# Mutating a nanobody against tRNA pseudouridine synthase A

The nanobody covers a patch of β-strands, together with neighbouring loops and part of a helix, on tRNA pseudouridine synthase A from a Saprospiraceae bacterium. All structures here are computed, and every effect on binding is a prediction drawn from them rather than a measurement.

Target sequence: MRFLVYCSFVGTNYIGWQNQPNGTSVQASLEAALSIFFNINTSIVGCGRTDSGVHGRNYAFHFDTKDLFDPEFFVFKVNKLLPRDIVIHTVVSVDETFHARFSATSRRYIYRIHTNKDPFISQFSWHFDRIKPDSIGIMNETAQFLIGLSDFASFAKTGSDNKTTLCNLIQCEWHSFDTRIELHIEANRFLRGMVRLIVGGCVNIAVGKLEMELMKKLSLEGQMLPYAFSVPAHGLTFEGVRY

Starting nanobody: QVQLQESGGGLVQAGGSLTLSCAVSGLTSSNYAVGWFRQAPGKEREFVAAILWIFEIIYYTDSVKGRFTISRDNAKNTVFLQMNSLKPEDTAVYYCAAGKIYSLEQMRQASSYNYWGQGTQVTVSS

Modelled complex:
């Protein structure tokens, strides 16, 4: 039988969602807890990869088991087994054809920046003080161009093994709240590192390192942008998946 | 306790639109489904649409797919049913309902819902 689980995690101490050599992943921590609960090796399948240090809110994964179990006791017991920076919220049974990755129609992220140093938000937000209040307009002009784009090759991590660089960007919008700035972004899929490179591009335009017309030209040609960089991972949170 | 209050019903001409609202209070866990059911005169109550409260898994009955949209306002604990391209056969009392679910199949089953609103009338004239 197949089960869908929603969870949240602080990514700070993890090498990302996905199992990898030489580090602790969120996936491995969840698999260990489930394997203890069921007393059998239990593998899980996530709705997408997250980079090292990226956080997750209402992230989804599925697993299969033959065991009968009480869903409320499962949530209670597994949470007692998990590290304090990972929580599961709910478990529901699903059809065996349901797939946490491939059944998803979209994923949402928020990238957070703050312009005044603040130790109470710095774990979940990038301190970057060179964005002026009037920069939100040009950052949103950039976001509107990106919504019209179909091929995101310019925002693919160097050395990525992508079958396609086509993405359907559903939402891309910058919001300002005094000294806090957020990108809200949703797509059917994202390339590895894509959101952090998009934020880097928007920031480069905002601070005057990259000209808008050059960015548009190179993005349409699928070429690497000048001064491309991935913004810090800790400012990025996975915010949900739709099925 | 869980309380549900519908609003937004009324009379509309065929092809028109209405938005139903359901104010929800008292949900204590993340595995609640909130759904819309409807009952026409002389007929059984039937499933229309449902959303898994926090996680936005959504089902529609076939006759409303593409015309109706269920959504949730994260800030106001309110579920909406946007009804477009309304037909006379959509005429019914519409009920908001909530229940804990342990499978996605239960989202479409009235027996899985323990809390029900009072209902709001939707009338679609030809």
């Amino acid at each position: 039988m197949r089960f869908l689980v929603y969870c949240s995690f602080v990514g700070t101490n993890y090498i990302g969602w996905q199992n990898q050599p030489n580090g602790t992943s969120v996936q491995a921590s969840l698999e260990a807890a489930l394997s203890i609960f069921f007393n059998i090796n239990t593998s899980i399948v996530g709705c997408g990869r997250t980079d090292s240090g990226v956080h997750g809110r209402n992230y989804a994964f599925h697993f299969d088991t033959k065991d009968l179990f009480d869903p409320e006791f499962f949530v209670f017991k597994v949470n007692k087994l998990l590290p304090r920076d990972i929580v599961i919220h709910t478990v529901v049974s699903v059809d065996e054809t349901f797939h946490a990755r491939f059944s998803a129609t979209s994923r949402r992220y928020i990238y957070r920046i703050h312009t005044n140093k603040d130790p109470f938000i710095s774990q979940f937000s990038w301190h970057f003080d060179r964005i002026k209040p009037d920069s939100i307009g040009i950052m949103n002009e950039t976001a509107q161009f990106l919504i019209g784009l179909s091929d995101f090759a310019s925002f693919a991590k160097t050395g990525s093994d992508n079958k396609t660089t086509l993405c359907n960007l559903i939402q891309c919008e910058w919001h300002s709240f005094d000294t806090r700035i957020e990108l809200h972004i949703e797509a059917n899929r994202f390339l590895r590192g894509m959101v952090r490179l998009i934020v880097g591009g928007c920031v480069n335009i905002a601070v005057g390192k990259l000209e808008m017309e050059l960015m548009k030209k190179l993005s349409l040609e699928g070429q690497m942008l000048p001064y491309a960089f991935s913004v810090p991972a800790h400012g990025l949170t996975f915010e949900g998946v739709r099925y | 306790q869980v309380q549900l209050q519908e609003s937004g019903g009324g009379l509309v001409q065929a092809g028109g639109s209405l938005t139903l609202s359901c104010a929800v209070s008292g949900l204590t866990s993340s595995n609640y489904a909130v759904g819309w059911f409807r009952q026409a005169p002389g007929k059984e109550r039937e499933f229309v649409a449902a959303i898994l409260w926090i996680f936005e898994i959504i089902y529609y009955t076939d006759s409303v797919k593409g015309r109706f949209t269920i959504s949730r306002d994260n800030a106001k604990n309110t579920v909406f049913l946007q009804m477009n391209s309304l037909k006379p056969e959509d005429t019914a009392v519409y009920y908001c309902a909530a229940g804990k679910i342990y499978s996605l199949e239960q989202m479409r089953q009235a027996s899985s819902y323990n809390y029900w609103g009072q209902g709001t009338q939707v009338t679609v004239s030809s």

Residues are numbered sequentially along each chain, not by an antibody scheme. At the start, the binder's CDR1 reaches target H89, while CDR2 lies against target Y6, N58, H89, T90 and Y243 and forms salt bridges with R108 and R242. CDR3 runs along target V92, S93 and V94 and meets the helix at P71 and E72.

## 1. F55→Y

With F55→Y in place, the target is predicted to be engaged better than by the starting design. In CDR2, the phenylalanine rests against target Y6, N58, H89 and T90, and tyrosine keeps all but H89. Binder S30 also loses its hydrogen bond to the target H89 backbone, and binder I57 leaves target Y6.

A ring bearing a hydroxyl may suit this partly polar site, although the contacts alone do not explain the gain. The mutation is carried forward.

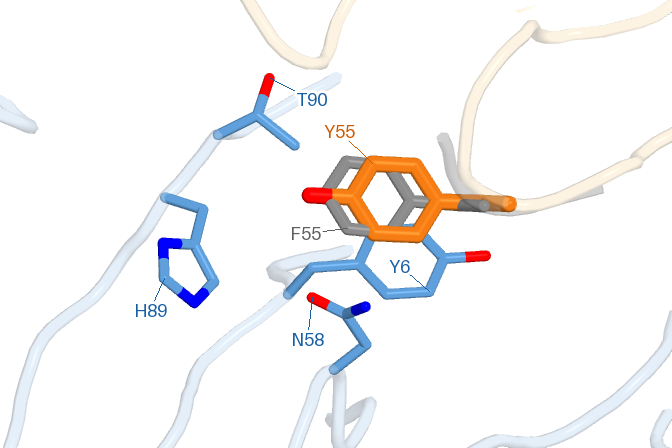
Binder F55→Y beside target Y6, N58, H89 and T90, with the old side chain gray, the new one orange and target residues blue. The close-ups each come from a single predicted structure, whose polar contacts are dashed; some don't hold up in repeat predictions, and the text doesn't count them.

## 2. N31→S

Given N31→S, the mutant is expected to fall short of the best design so far in binding the target. This CDR1 position only grazes target T90 with either side chain, and binder I57 regains contact with target Y6. Neither observation accounts for the decline. N31 stays.

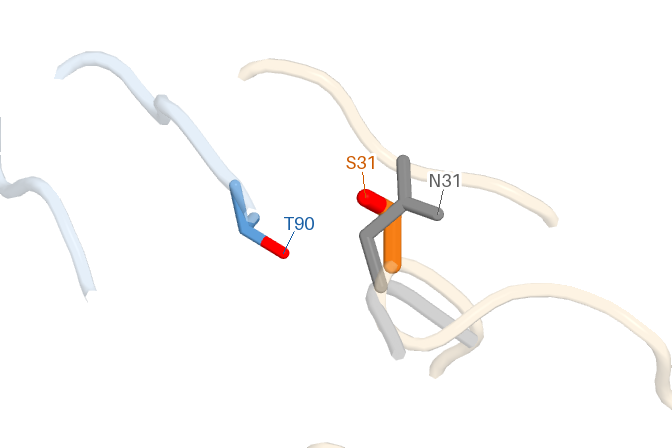
Binder N31→S beside target T90.

## 3. K100→S

With K100→S, the mutant likely ranks far below the best design so far as a binder. The CDR3 lysine forms a salt bridge with E72 on the target helix, whereas serine makes no lasting contact with the target. The mutation removes both charge and reach, and this mutant alone cannot show which matters. K100 is retained.

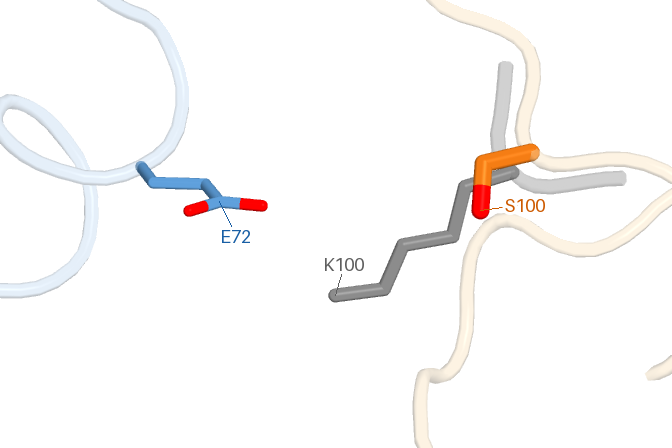
Binder K100→S near target E72.

## 4. L104→R

The binder with L104→R is predicted to be a much weaker hit than the best design so far. The CDR3 leucine sits against target V92 and V94 while its backbone hydrogen-bonds to that of target S93. With arginine, the nanobody cannot be placed reliably on the target. A charged group is probably costly to bury against these nonpolar valines, and L104 stays.

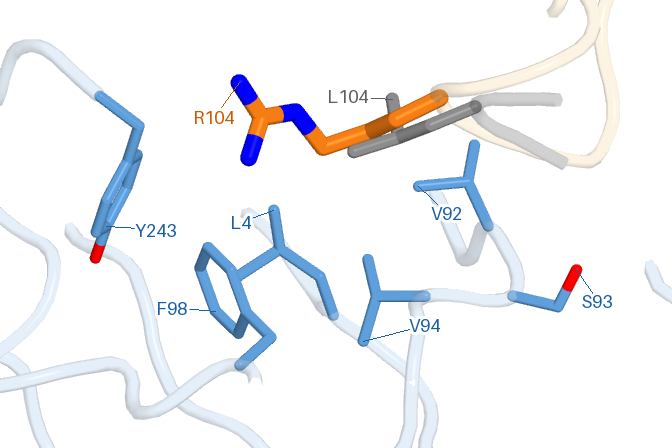
Binder L104→R with target L4, V92, S93, V94, F98 and Y243.

## 5. S103→D

With S103→D in place, modelled engagement of the target is worse than for the best design so far. Both side chains at this CDR3 position lie against target S93, and aspartate adds a hydrogen bond to it. Binder I57 also picks up target Y6.

The added contacts do not explain the loss. One possibility is that drawing a carboxylate out of water costs more than the new bond repays. S103 is kept.

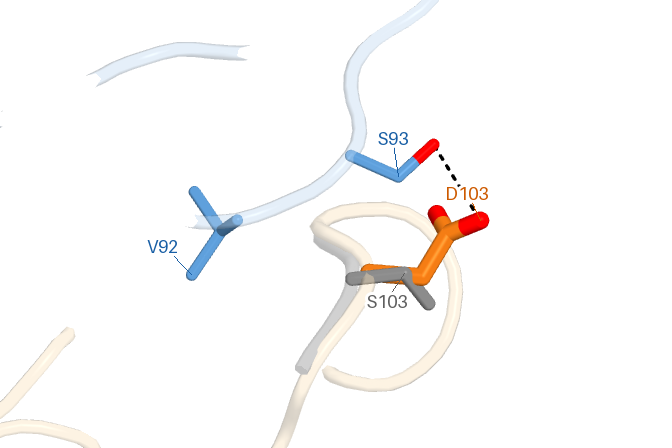
Binder S103→D beside target V92 and S93.

## 6. Y55→H + Y102→R

Given Y55→H + Y102→R, binding is expected to fall far short of the best design so far. In CDR2, histidine stays against target Y6 and hydrogen-bonds to T90, but lacks the tyrosine's close fit against N58 and T90. In CDR3, Y102 leans on target P71 and E72 and hydrogen-bonds to E72. Arginine trades the E72 contacts for a salt bridge with target D70, keeping P71 and the backbone bond to target S93.

The nanobody also shifts on the target. Either mutation could be responsible for the decline, and neither is adopted.

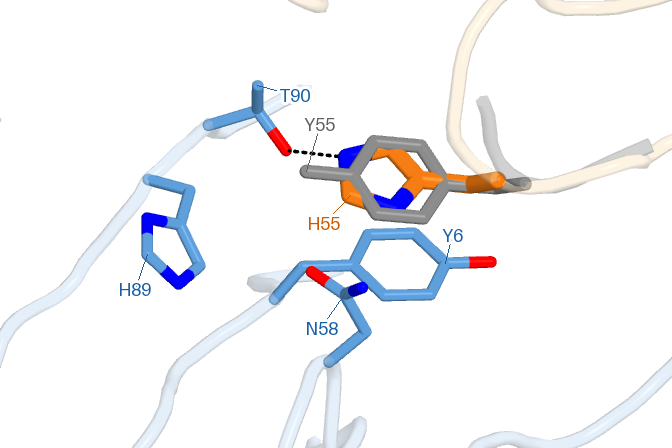
Binder Y55→H with target Y6, N58, H89 and T90.

## 7. S30→R

With S30→R, the mutant likely ranks above the best design so far as a binder. The CDR1 serine only brushes target H89 and T90. Arginine lies along H89 and hydrogen-bonds to both it and target N58, while binder Y55 gains a hydrogen bond to target T90. The longer side chain appears to span a gap that serine leaves open. R30 is carried forward with Y55.

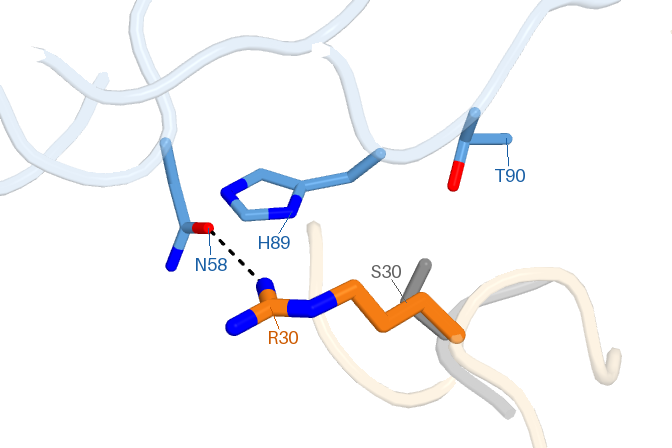
Binder S30→R beside target N58, H89 and T90.

## 8. I101→G

The binder with I101→G is a far weaker predicted hit than the best design so far. The CDR3 isoleucine makes only glancing contact with target V92, yet the glycine mutant has no dependable binding position. So light a contact hardly explains the drop. Glycine frees the backbone where β-branched isoleucine restrains it, so the loop may lose its shape. I101 remains.

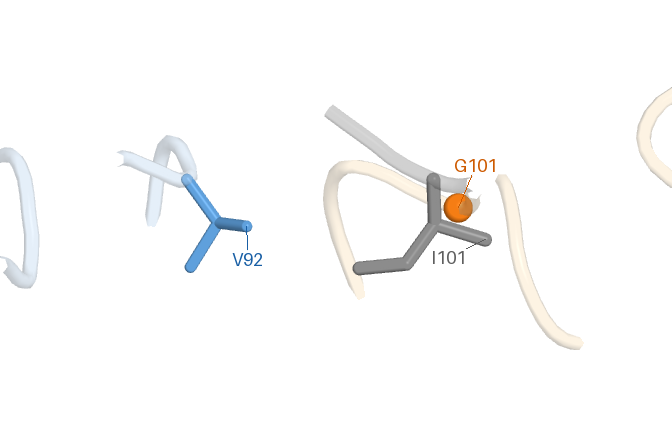
Binder I101→G near target V92, with the mutant laid onto the earlier design's pose.

## 9. R30→H

With R30→H in place, the target is predicted to be engaged about as well as by the best design so far. Histidine still rests on target H89, but the arginine's hydrogen bonds to N58 and H89 disappear, as does the bond from binder Y55 to target T90. This suggests that covering H89, which both residues do and serine scarcely does, matters more than those bonds. R30 stays.

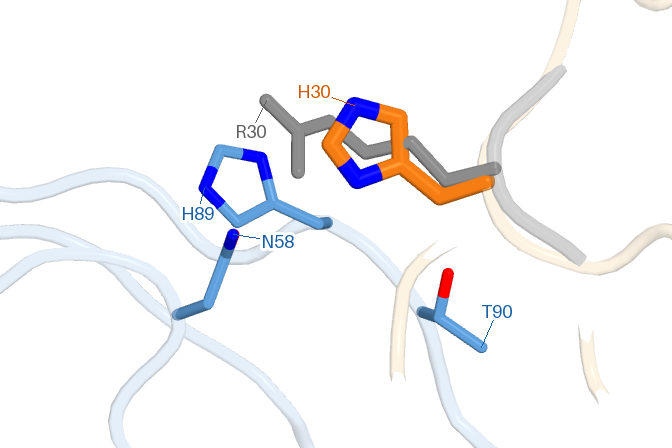
Binder R30→H beside target N58, H89 and T90.

## 10. K100→Q

Given K100→Q, the mutant is expected to roughly equal the best design so far in binding the target. The salt bridge with target E72 gives way to a faint contact, so the charge appears dispensable here. Glutamine retains much of lysine's length, which may be what serine lacks, although the serine mutant also lacks R30. K100 is kept.

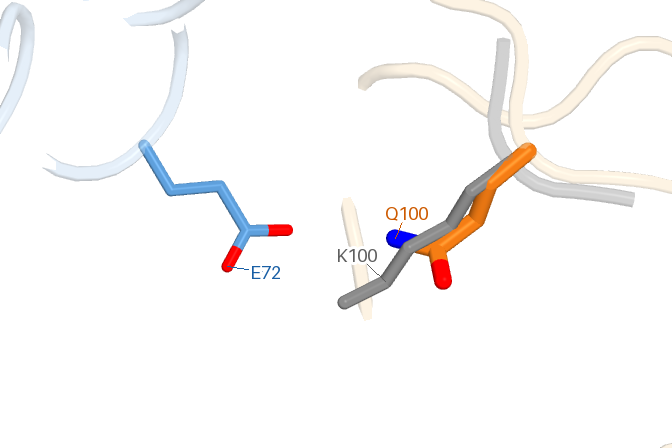
Binder K100→Q near target E72.

## 11. Y55→M

With Y55→M, the mutant likely ranks far below the best design so far as a binder. Methionine contacts target L4 and Y6, giving up the tyrosine's fit against N58 and T90 and its hydrogen bond to T90. Binder R30 loses its bond to target N58, and binder Y102 no longer presses against target E72.

A salt bridge from binder E56 to target R108 and contact between binder L104 and target F98 appear but do not compensate. A flexible chain probably cannot replace a flat ring spanning this site. Y55 remains.

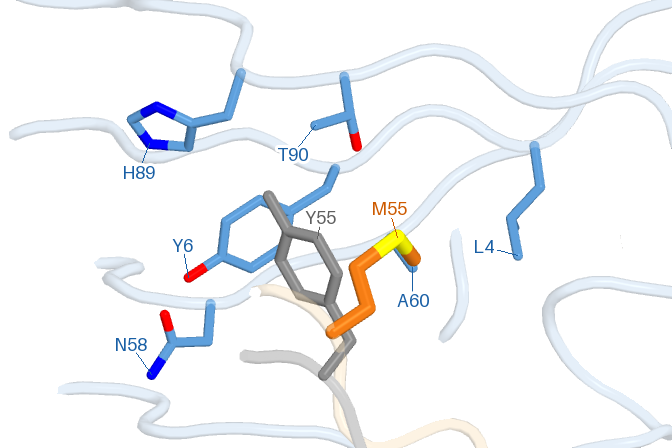
Binder Y55→M with target L4, Y6, N58, A60, H89 and T90.

## 12. I57→T + I58→T

The binder with I57→T + I58→T is computed to be a stronger hit than the best design so far. In CDR2, T57 preserves the isoleucine's contact with target Y243 and adds a hydrogen bond to its backbone. Binder position 58 has no persistent target contact before or after. Binder E56 settles against target R242 and binder L104 against target F98, while target E72 loses its salt bridge with binder K100 and its packing with binder Y102.

Threonine keeps a branched shape and adds a hydroxyl, which plausibly suits position 57, but the two mutations' effects cannot be separated. Both are carried forward.

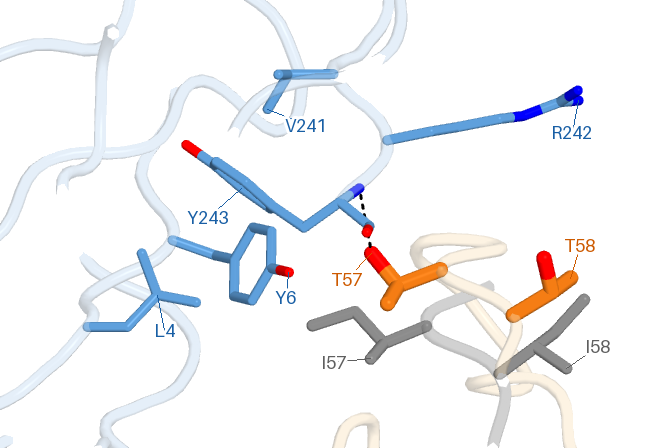
Binder I57→T + I58→T with target L4, Y6, V241, R242 and Y243.

## 13. L52→R + Y55→K

With L52→R + Y55→K in place, predicted engagement is far worse than for the best design so far. Both original CDR2 residues lie against target Y6, and Y55 also covers target N58 and T90, hydrogen-bonding to the latter. The mutant yields no trustworthy arrangement on the target. Placing two positive charges on a surface covered by uncharged side chains is probably unfavorable, though neither can be singled out. Both mutations are dropped.

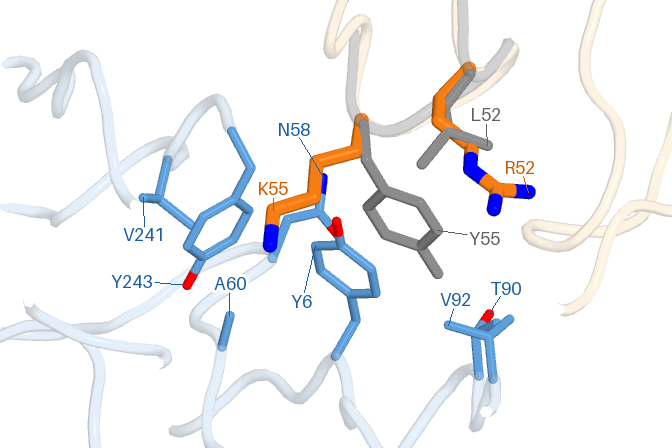
Binder L52→R + Y55→K laid onto the earlier design's pose, with target Y6, N58, A60, T90, V92, V241 and Y243.

## 14. Y55→F + Y102→H

Given Y55→F + Y102→H, the mutant is expected to bind far less well than the best design so far. Binder F55 contacts target Y6, N58, H89 and T90 but has no hydroxyl to bond with T90. Binder H102 keeps the backbone bond to target S93 and loses the tyrosine's contact with P71. Binder K100 regains its salt bridge to target E72, while binder R30 loses its bond to target N58 and binder E56 its packing against target R242.

Phenylalanine trails tyrosine in the first comparison, and a smaller ring at binder position 102 may add to the cost, but their shares are unknown. Neither mutation is kept.

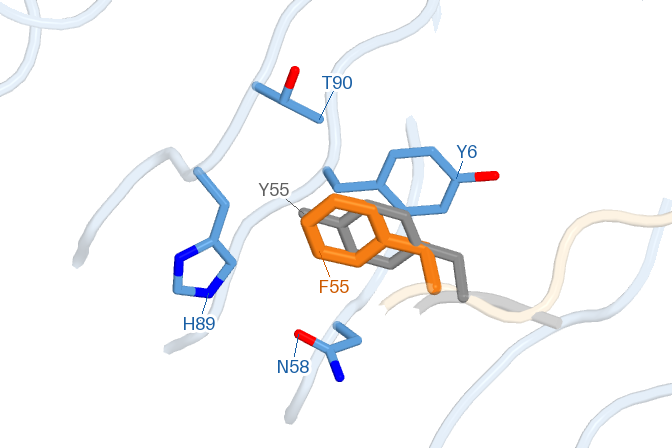
Binder Y55→F with target Y6, N58, H89 and T90.

## What the target favors

The best design overall is mutant 12, which carries S30→R + F55→Y + I57→T + I58→T and is predicted to bind far better than the start, with a confidently modelled interface.

Final nanobody: QVQLQESGGGLVQAGGSLTLSCAVSGLTSRNYAVGWFRQAPGKEREFVAAILWIYETTYYTDSVKGRFTISRDNAKNTVFLQMNSLKPEDTAVYYCAAGKIYSLEQMRQASSYNYWGQGTQVTVSS

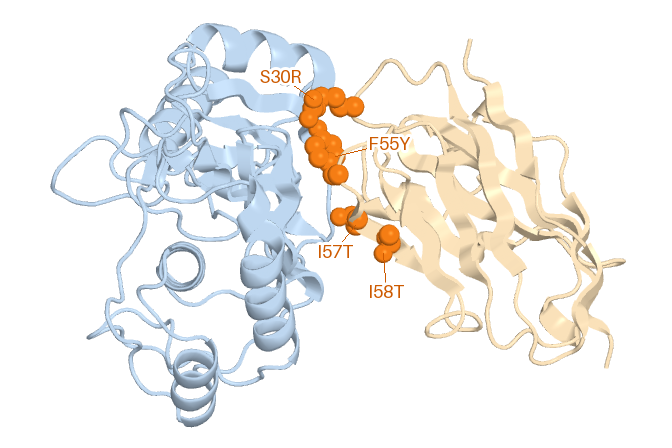
The whole final complex, with the target pale blue, the binder pale orange and side chains that differ from the start as orange spheres.

In CDR1 and CDR2, the predictions favor arginine or histidine at binder position 30 to cover target H89, asparagine over serine at 31, and tyrosine at 55 across target Y6, N58 and T90. Binder L52 also covers target Y6, and binder E56 pairs with target R108 and R242. Threonines at binder positions 57 and 58 are favored together, with T57 bonding to the target Y243 backbone.

In CDR3, the backbones of Y102 and L104 bond to target S93, with the tyrosine ring on target P71 and the nonpolar leucine on target V92, V94 and F98. Binder I101 is worth keeping beside target V92, and position 100 accepts a long polar residue, charged or not. The predictions argue against methionine at binder position 55, serine at 100, glycine at 101, aspartate at 103 and arginine at 104. They also disfavor positive charges at 52 and 55 together, and both tested ways of replacing Y55 and Y102 at once.